This site on an ACT domain-containing protein poses a problem of mixed chemistry. A binder must accommodate strands, loops and a helix that present acidic, basic and uncharged groups, and repay the cost of stripping water from them. Every structure and outcome described here was predicted, and none was measured.

Target sequence: MEVVRVPEFSIYLADRPGELAGVLEALAAAGAKVTALSVVETVNGVDRKGLVRLIGEPAEAIRRVCESVADTGAGPVSESEVLVVSLGEHPGRFREVAVRLADERVNVRYLYQCPSMMGEGARFVLRVEDPAKAEEIVRDLTLPASGTETGLGGAAGAA

Starting minibinder, 87 residues: DPTEGLEPVMTLTAPLEEGVRLVLNVYKLSENDRVAKFYMKVYLITPDEVRLIDEMPAYFPSNPETMRQVRDFAEYVLRENVDLYNQ

Computed backbone of the complex, before any changes:
């Protein structure tokens, strides 16, 4: 299981044909590769919006496109730090992640599955209340328990 | 902390229940002739604690309507957090 913290870009598009395609074309022209994408409908007052959430590389190219989208008045753009978690061979490990985050009182605001490379297993984007704490929790789940405790200092393991 | 040393340019509040509320602070980071950058922080305030529950930069076109757009988006963010609390 692997975890990284990356920027996620949120673009609030008018509910009109071609808005998403225009953003994707601009990203491609900037040389950006989109590696995760979620599109949901949201309501801002009486207006419906297409909320586009995306992750990709290089993040700076995506940011420049997002700044350009904001300049054209297409809608506000925001950034958030999210976790990308790859489960590897053990897809049941997501349950461990969810239980552990709940135990540590880390609220999950949303999640979505994203494409993974062959052999990586399931891959998820997690938007959490405290990304740094959540990253530590997930990394702790990847550590071999036996590799860090020898038993010589039994009191060290009591806490 | 991107907001270190900054004063909020806007603050919004929403009650959730007795003794519990959300506060959203908006800070101005920078602006050029095309894009204005702001930073938003959302706090949950209870009798026992003040907890930062969300934060984000947000980008807006730089024009005479910028602050109206910022207010509209801040109100949207606040409403989203009210809805999440009530789920």
């Amino acid at each position: 299981m692997e975890v990284v913290r990356v920027p996620e870009f949120s673009i609030y598009l008018a509910d009109r044909p071609g808005e998403l395609a225009g953003v994707l074309e601009a990203l491609a022209a900037a040389g950006a590769k989109v590696t995760a994408l979620s599109v949901v409908e949201t309501v801002n007052g009486v207006d419906r919006k297409g909320l586009v959430r995306l992750i990709g590389e290089p993040a700076e190219a995506i940011r420049r496109v997002c700044e350009s989208v904001a300049d054209t008045g297409a809608g506000p753009v925001s950034e958030s730090e999210v976790l990308v978690v790859s489960l590897g061979e053990h897809p049941g490990r997501f349950r461990e992640v969810a239980v552990r985050l709940a135990d540590e009182r880390v609220n999950v605001r949303y999640l979505y599955q994203c494409p993974s490379m062959m052999g990586e297993g399931a891959r998820f984007v997690l938007r959490v209340e405290d990304p740094a704490k959540a990253e530590e929790i997930v990394r702790d789940l990847t550590l071999p328990a036996s590799g860090t405790e020898t038993g010589l200092g039994g009191a060290a393991g009591a806490a | 902390d991107p907001t270190e040393g900054l004063e909020p340019v806007m603050t919004l509040t929403a009650p959730l229940e007795e003794g519990v509320r959300l506060v959203l602070n908006v800070y101005k980071l920078s602006e050029n002739d095309r894009v204005a950058k702001f930073y938003m922080k959302v706090y949950l305030i209870t009798p026992d604690e003040v907890r930062l529950i969300d934060e984000m930069p947000a980008y807006f076109p730089s024009n005479p309507e910028t602050m109206r757009q910022v207010r509209d988006f801040a109100e949207y963010v606040l409403r989203e957090n009210v809805d999440l609390y009530n789920q």

At the outset, binder strand 4 paired with the target strand at V77 and E79, while binder helix 1 met target Y12, T42, P76 and R109. Each mutant was made from the template, the best design so far, and compared with it. All swaps were in the binder.

## Mutant 1: P61A

P61A left the binder's predicted hold on the target tighter. In strand 4, proline had only grazed target A70 and G73, whereas alanine formed a backbone hydrogen bond with A70. Proline has no amide hydrogen to donate, so restoring one probably explained the gain. This mutant became the template.

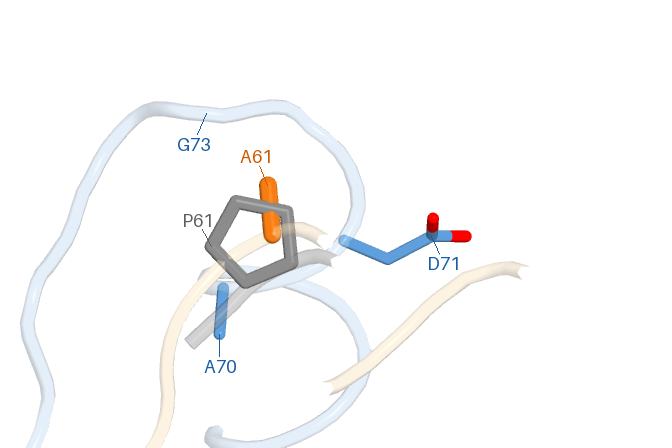
P61A beside target A70, D71 and G73, with the old side chain gray, the new one orange and target residues blue. These views use one predicted model apiece and draw its polar contacts as dashes; some don't hold up in repeat predictions, and the text doesn't count them.

## Mutant 2: D54I+Y76T

D54I+Y76T was predicted to be affinity-reducing and was dropped. In strand 4, isoleucine still lay against target R109 but lost aspartate's salt bridges to R109 and R127. In helix 1, tyrosine had packed against target Y12, T42, V43 and N44 and hydrogen-bonded to T42; threonine offered only hydrogen bonds to N44 and the G45 backbone. Either loss could have been responsible.

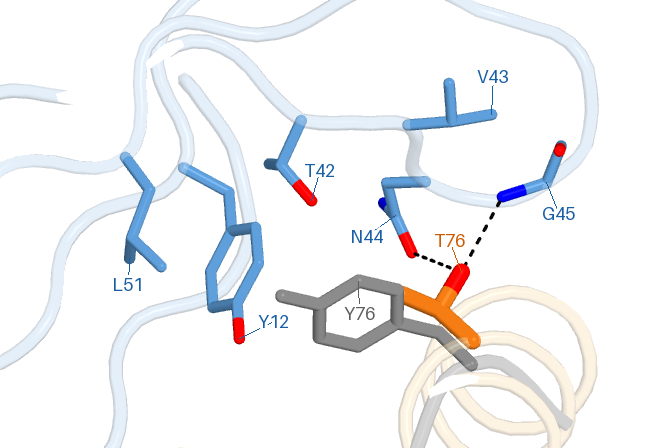
Y76T among target Y12, T42, V43, N44 and G45.

## Mutant 3: D72A+L84A

With D72A+L84A, computed affinity fell, and the template stood. Within helix 1, position 72 skimmed target N44 before and after, while shortening L84 removed most of its contact with target R109. Binder Y76 also lost packing against target T42 and V43, so the cost may have been partly indirect.

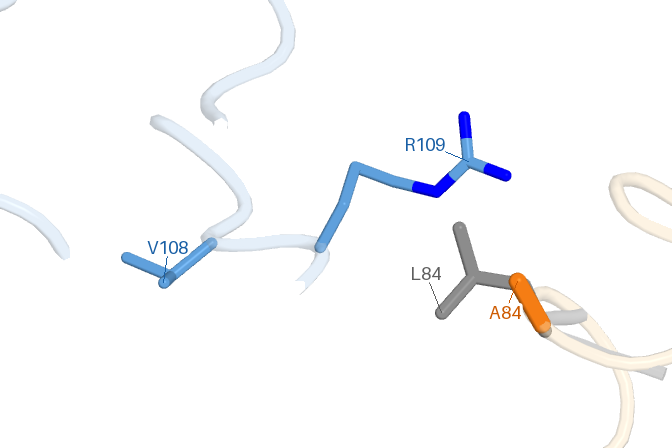
L84A near target V108 and R109.

## Mutant 4: A58G+Y59N

In the A58G+Y59N mutant, the modelled hold was much weaker. Asparagine kept the backbone bond and packing with target V77, but lost tyrosine's packing against E67 and E79 and its hydrogen bond to E79. Binder P57 also lost its backbone pairing with target E79. Position 58 had little contact, though a flexible glycine may have loosened strand 4. Neither swap was kept.

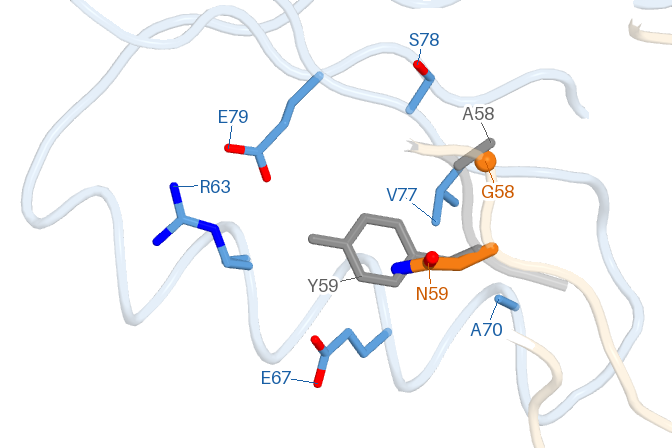
A58G+Y59N with target E67, V77, S78 and E79.

## Mutant 5: D54N

When D54N was introduced, the predicted complex was weaker, so aspartate stayed. Asparagine, similar in size but neutral, rested against target R109 and hydrogen-bonded to R127 without forming salt bridges. This pointed to the negative charge as the useful feature.

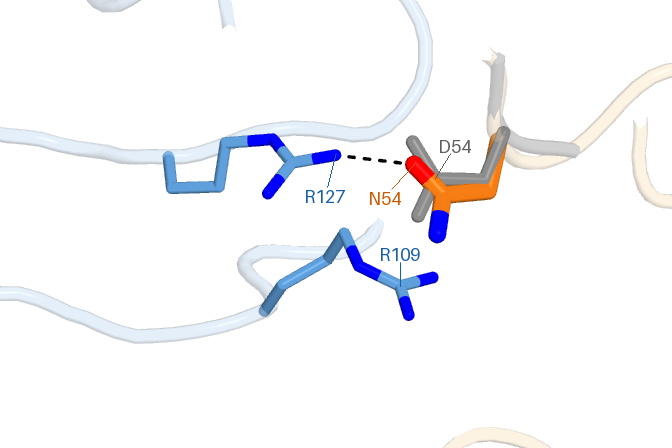
D54N beside target R109 and R127.

## Mutant 6: D54S

Relative to the template, D54S was predicted to disfavor complex formation and was discarded. Short, neutral serine scarcely reached target R109 and R127, giving up packing as well as the salt bridges.

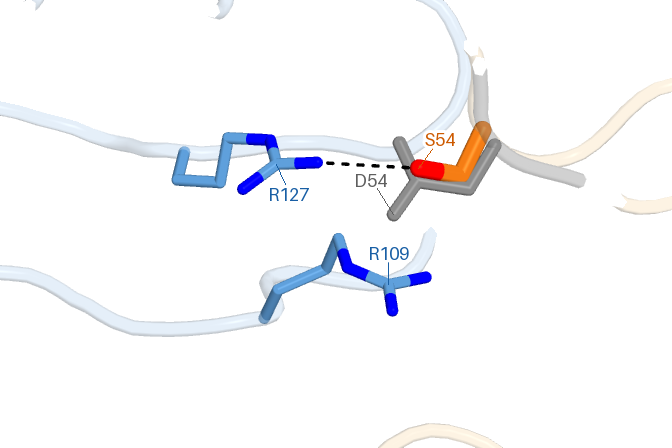
D54S with target R109 and R127.

## Mutant 7: L52N+L84Q

L52N+L84Q left the predicted hold about as it was, and the template was retained. Strand 4 position 52 lost a marginal contact with target E129, and binder Y76 slipped off target V43. Glutamine lay against target R109 as leucine had, suggesting that binder position 84 could accept a polar side chain of sufficient length.

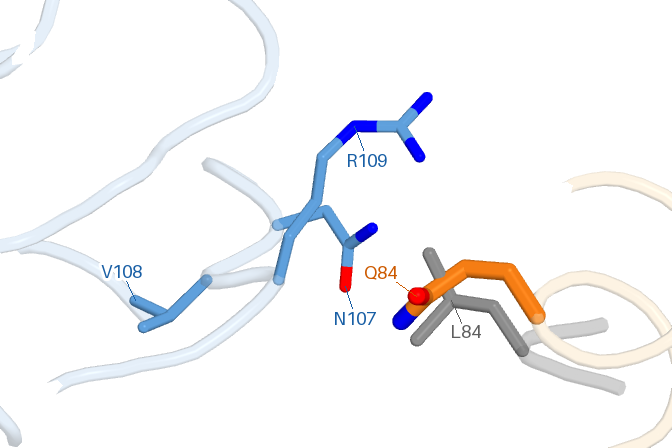
L84Q near target N107, V108 and R109.

## Mutant 8: L52I+F73E

L52I+F73E was computed to be strongly affinity-reducing and was rejected. The binder could not be placed reliably, leaving its new contacts unknown. In helix 1, F73 had covered target Y12, P76 and S78, whereas binder L52 was peripheral. Putting a charge on that largely nonpolar patch was the likelier cause, although the swaps were not separated.

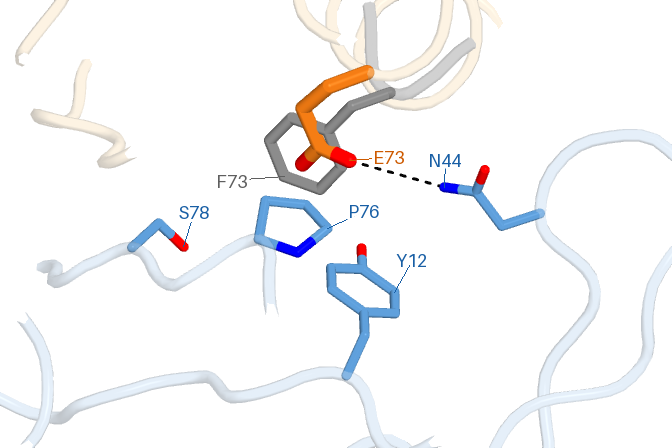
F73E with target Y12, N44, P76 and S78.

## Mutant 9: D54L

With D54L, predicted affinity fell, and the template was unchanged. Leucine preserved packing against target R109 but could not form salt bridges with R109 and R127. Nonpolar contact apparently did not compensate for the missing charge.

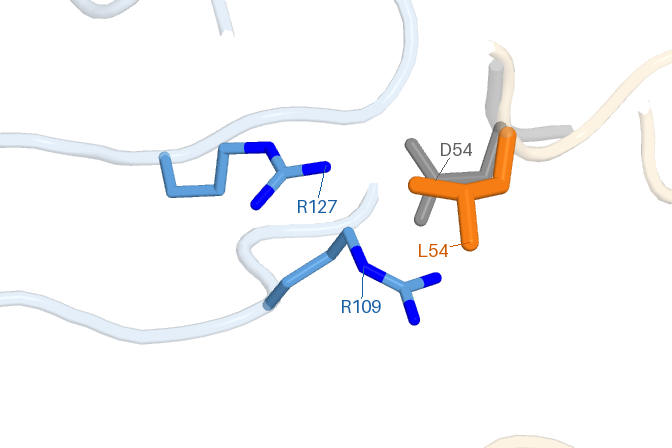
D54L beside target R109 and R127.

## Mutant 10: D54E+F73W

In the D54E+F73W mutant, the modelled hold was weaker. Glutamate preserved the salt bridges to target R109 and R127, while tryptophan stayed on target Y12 and P76 but no longer packed against S78. The longer acid or the bulkier ring may have fitted less well, but the contacts did not settle which. Neither was carried forward.

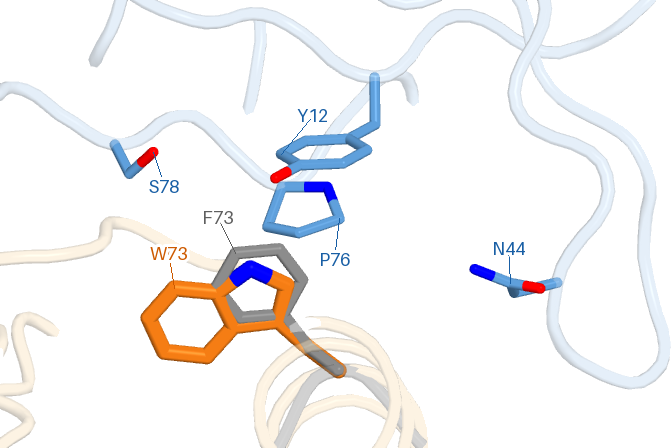
F73W among target Y12, N44, P76 and S78.

## Mutant 11: D54F+D72N

When D54F+D72N was introduced, the computed complex was weaker, and the template stood. Phenylalanine lay against target R109 and R127 without salt bridges, and binder position 72 still only brushed target N44. Along strand 4, M56 lost its packing against target S78, P57 its backbone pairing with target E79, and Y59 its hydrogen bond to that glutamate. These shifts may have compounded the loss of charge.

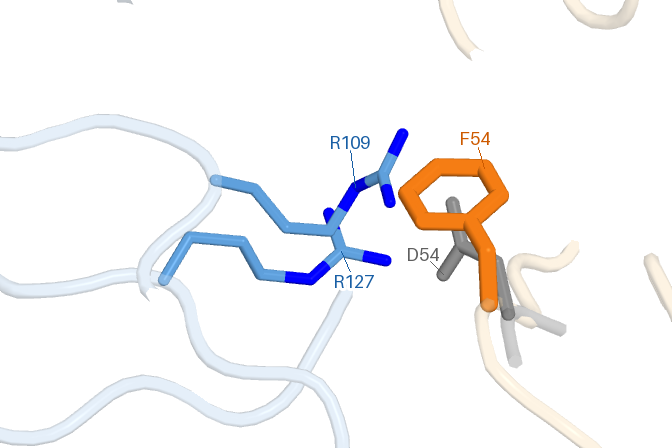
D54F with target R109 and R127.

## Mutant 12: M56F+A58V

Relative to the template, M56F+A58V was predicted to favor complex formation. Phenylalanine took over methionine's contact with target S78, and valine packed against that serine where alanine had hardly reached. Valine's branched side chain also suits a strand, so better filling and a steadier strand 4 were both plausible, though neither swap was tested alone. Both entered the template.

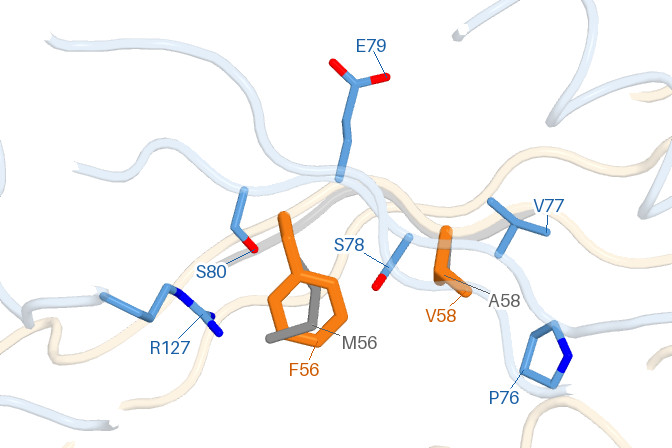
M56F+A58V along target P76, V77, S78, E79 and S80.

## Mutant 13: Y76R

Y76R left the predicted hold far looser and was discarded. Arginine kept the contact with target Y12 and the hydrogen bond to T42, but lost packing against T42, V43 and N44. The broad, uncharged tyrosine ring thus seemed to supply a fit that the hydrogen bond could not replace.

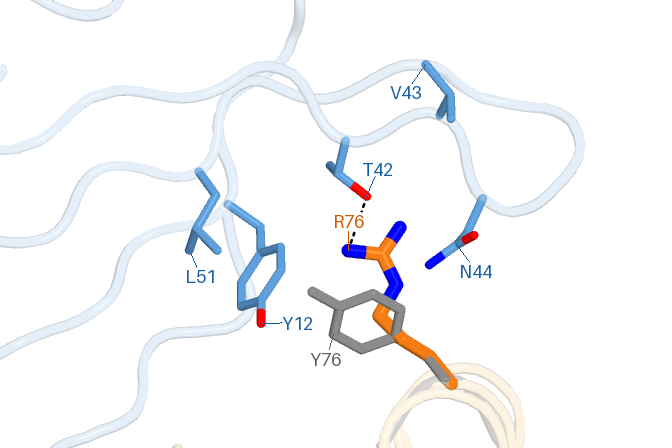
Y76R among target Y12, T42, V43 and N44.

## Mutant 14: I53V

I53V was predicted to be roughly affinity-neutral and was not adopted. Either side chain at this strand 4 position rested against target E129, so isoleucine's extra carbon appeared to add little.

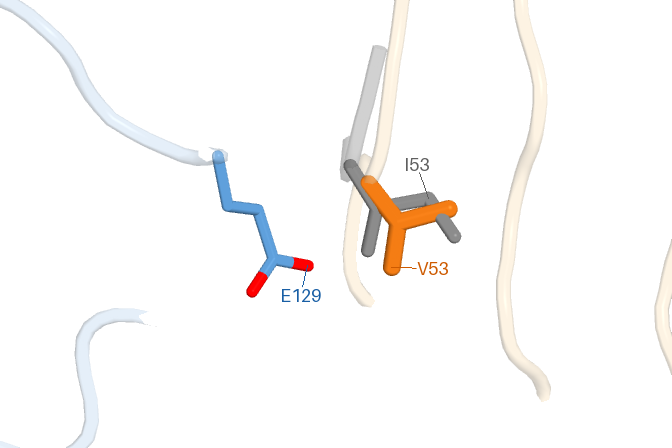
I53V beside target E129.

## Mutant 15: P57T

With P57T, computed affinity rose, and the mutant became the template. Threonine kept the backbone bond to target E79 but lost proline's packing there. Binder F56 moved from target S78 to S80, and binder Y76 lost packing against target T42. These contacts did not clearly explain the gain; threonine may simply have suited strand geometry better than proline.

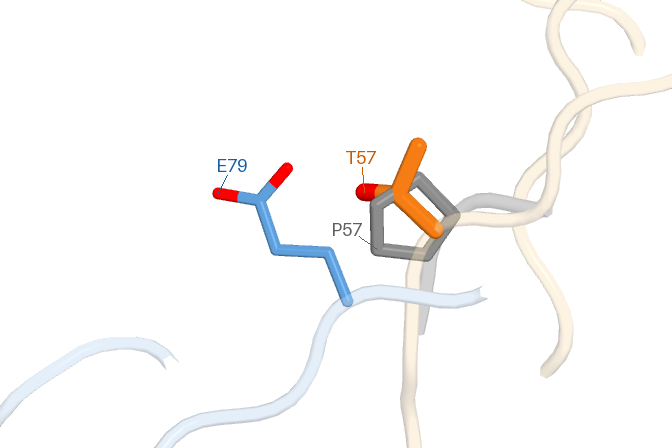
P57T next to target E79.

## Mutant 16: I53L+Y76D

In the I53L+Y76D mutant, the modelled hold was weaker, and neither swap was kept. Leucine only skimmed target R109 and E129, losing isoleucine's packing against the latter. Aspartate made no stable contact where tyrosine had engaged target Y12, T42, V43 and N44. The result again fitted a need for the ring, although I53L may have contributed.

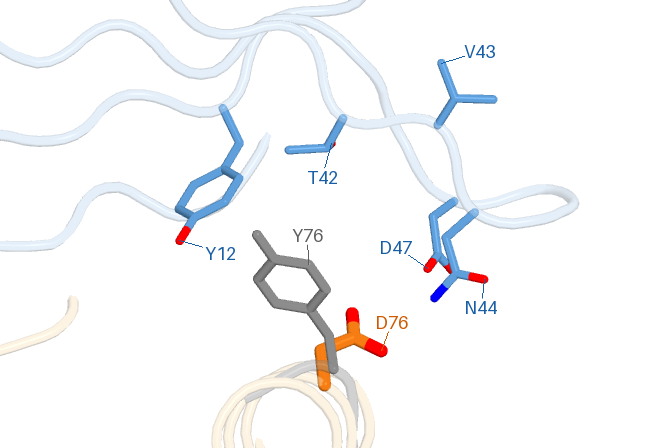
Y76D with target Y12, T42, V43 and N44.

## Mutant 17: F56T+T57N

When F56T+T57N was introduced, the predicted complex was weaker, so the template remained. Binder T56 replaced aromatic packing against target S80 with hydrogen bonds to S80 and the E79 backbone, while binder N57 preserved the strand pairing. Binder V58 lost its packing against target S78. New contacts, from binder K37 to target E67 and from binder Y59 to target R63 and C66, apparently did not compensate.

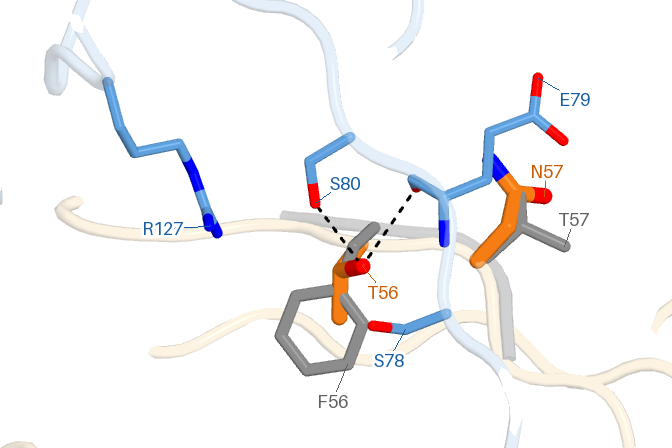
F56T+T57N along target S78, E79 and S80.

## Final design

The best design was mutant 15, carrying M56F+P57T+A58V+P61A, all in strand 4. Its predicted binding was far better than that of the starting design, and its interface was modelled with confidence.

Final sequence: DPTEGLEPVMTLTAPLEEGVRLVLNVYKLSENDRVAKFYMKVYLITPDEVRLIDEFTVYFASNPETMRQVRDFAEYVLRENVDLYNQ

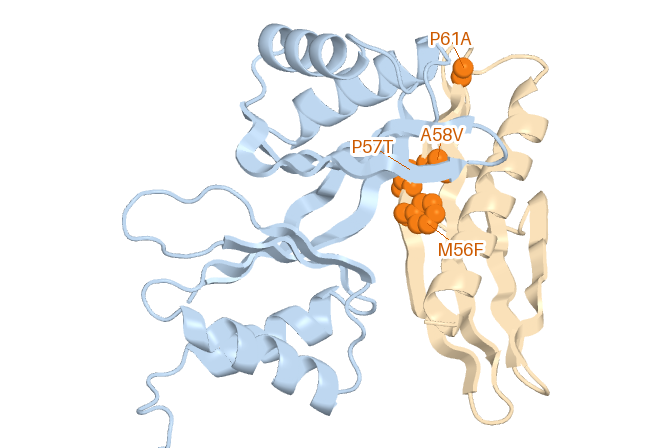
The final complex, with the target pale blue, the binder pale orange and side chains that differ from the start as orange spheres.

## What the target wants

The predictions favored a binder strand whose backbone at positions 57, 59 and 61 bonded to target E79, V77 and A70, respectively. Threonine at 57 and alanine at 61 outperformed proline, and the nonpolar pair F56 and V58 suited target S80 and S78. Aspartate was preferred at binder position 54, opposite target R109 and R127. Aromatic rings appeared to carry the packing: binder Y59 against target E67, binder F73 against target Y12 and P76, and binder Y76 against target Y12, V43 and N44. Of these rings, only Y76 was tested alone.

The predictions tolerated I53V and L52N+L84Q without gain. They disfavored neutral residues at binder position 54, mutants that replaced those rings with charged or small polar side chains, and the pairs D72A+L84A, D54E+F73W and F56T+T57N.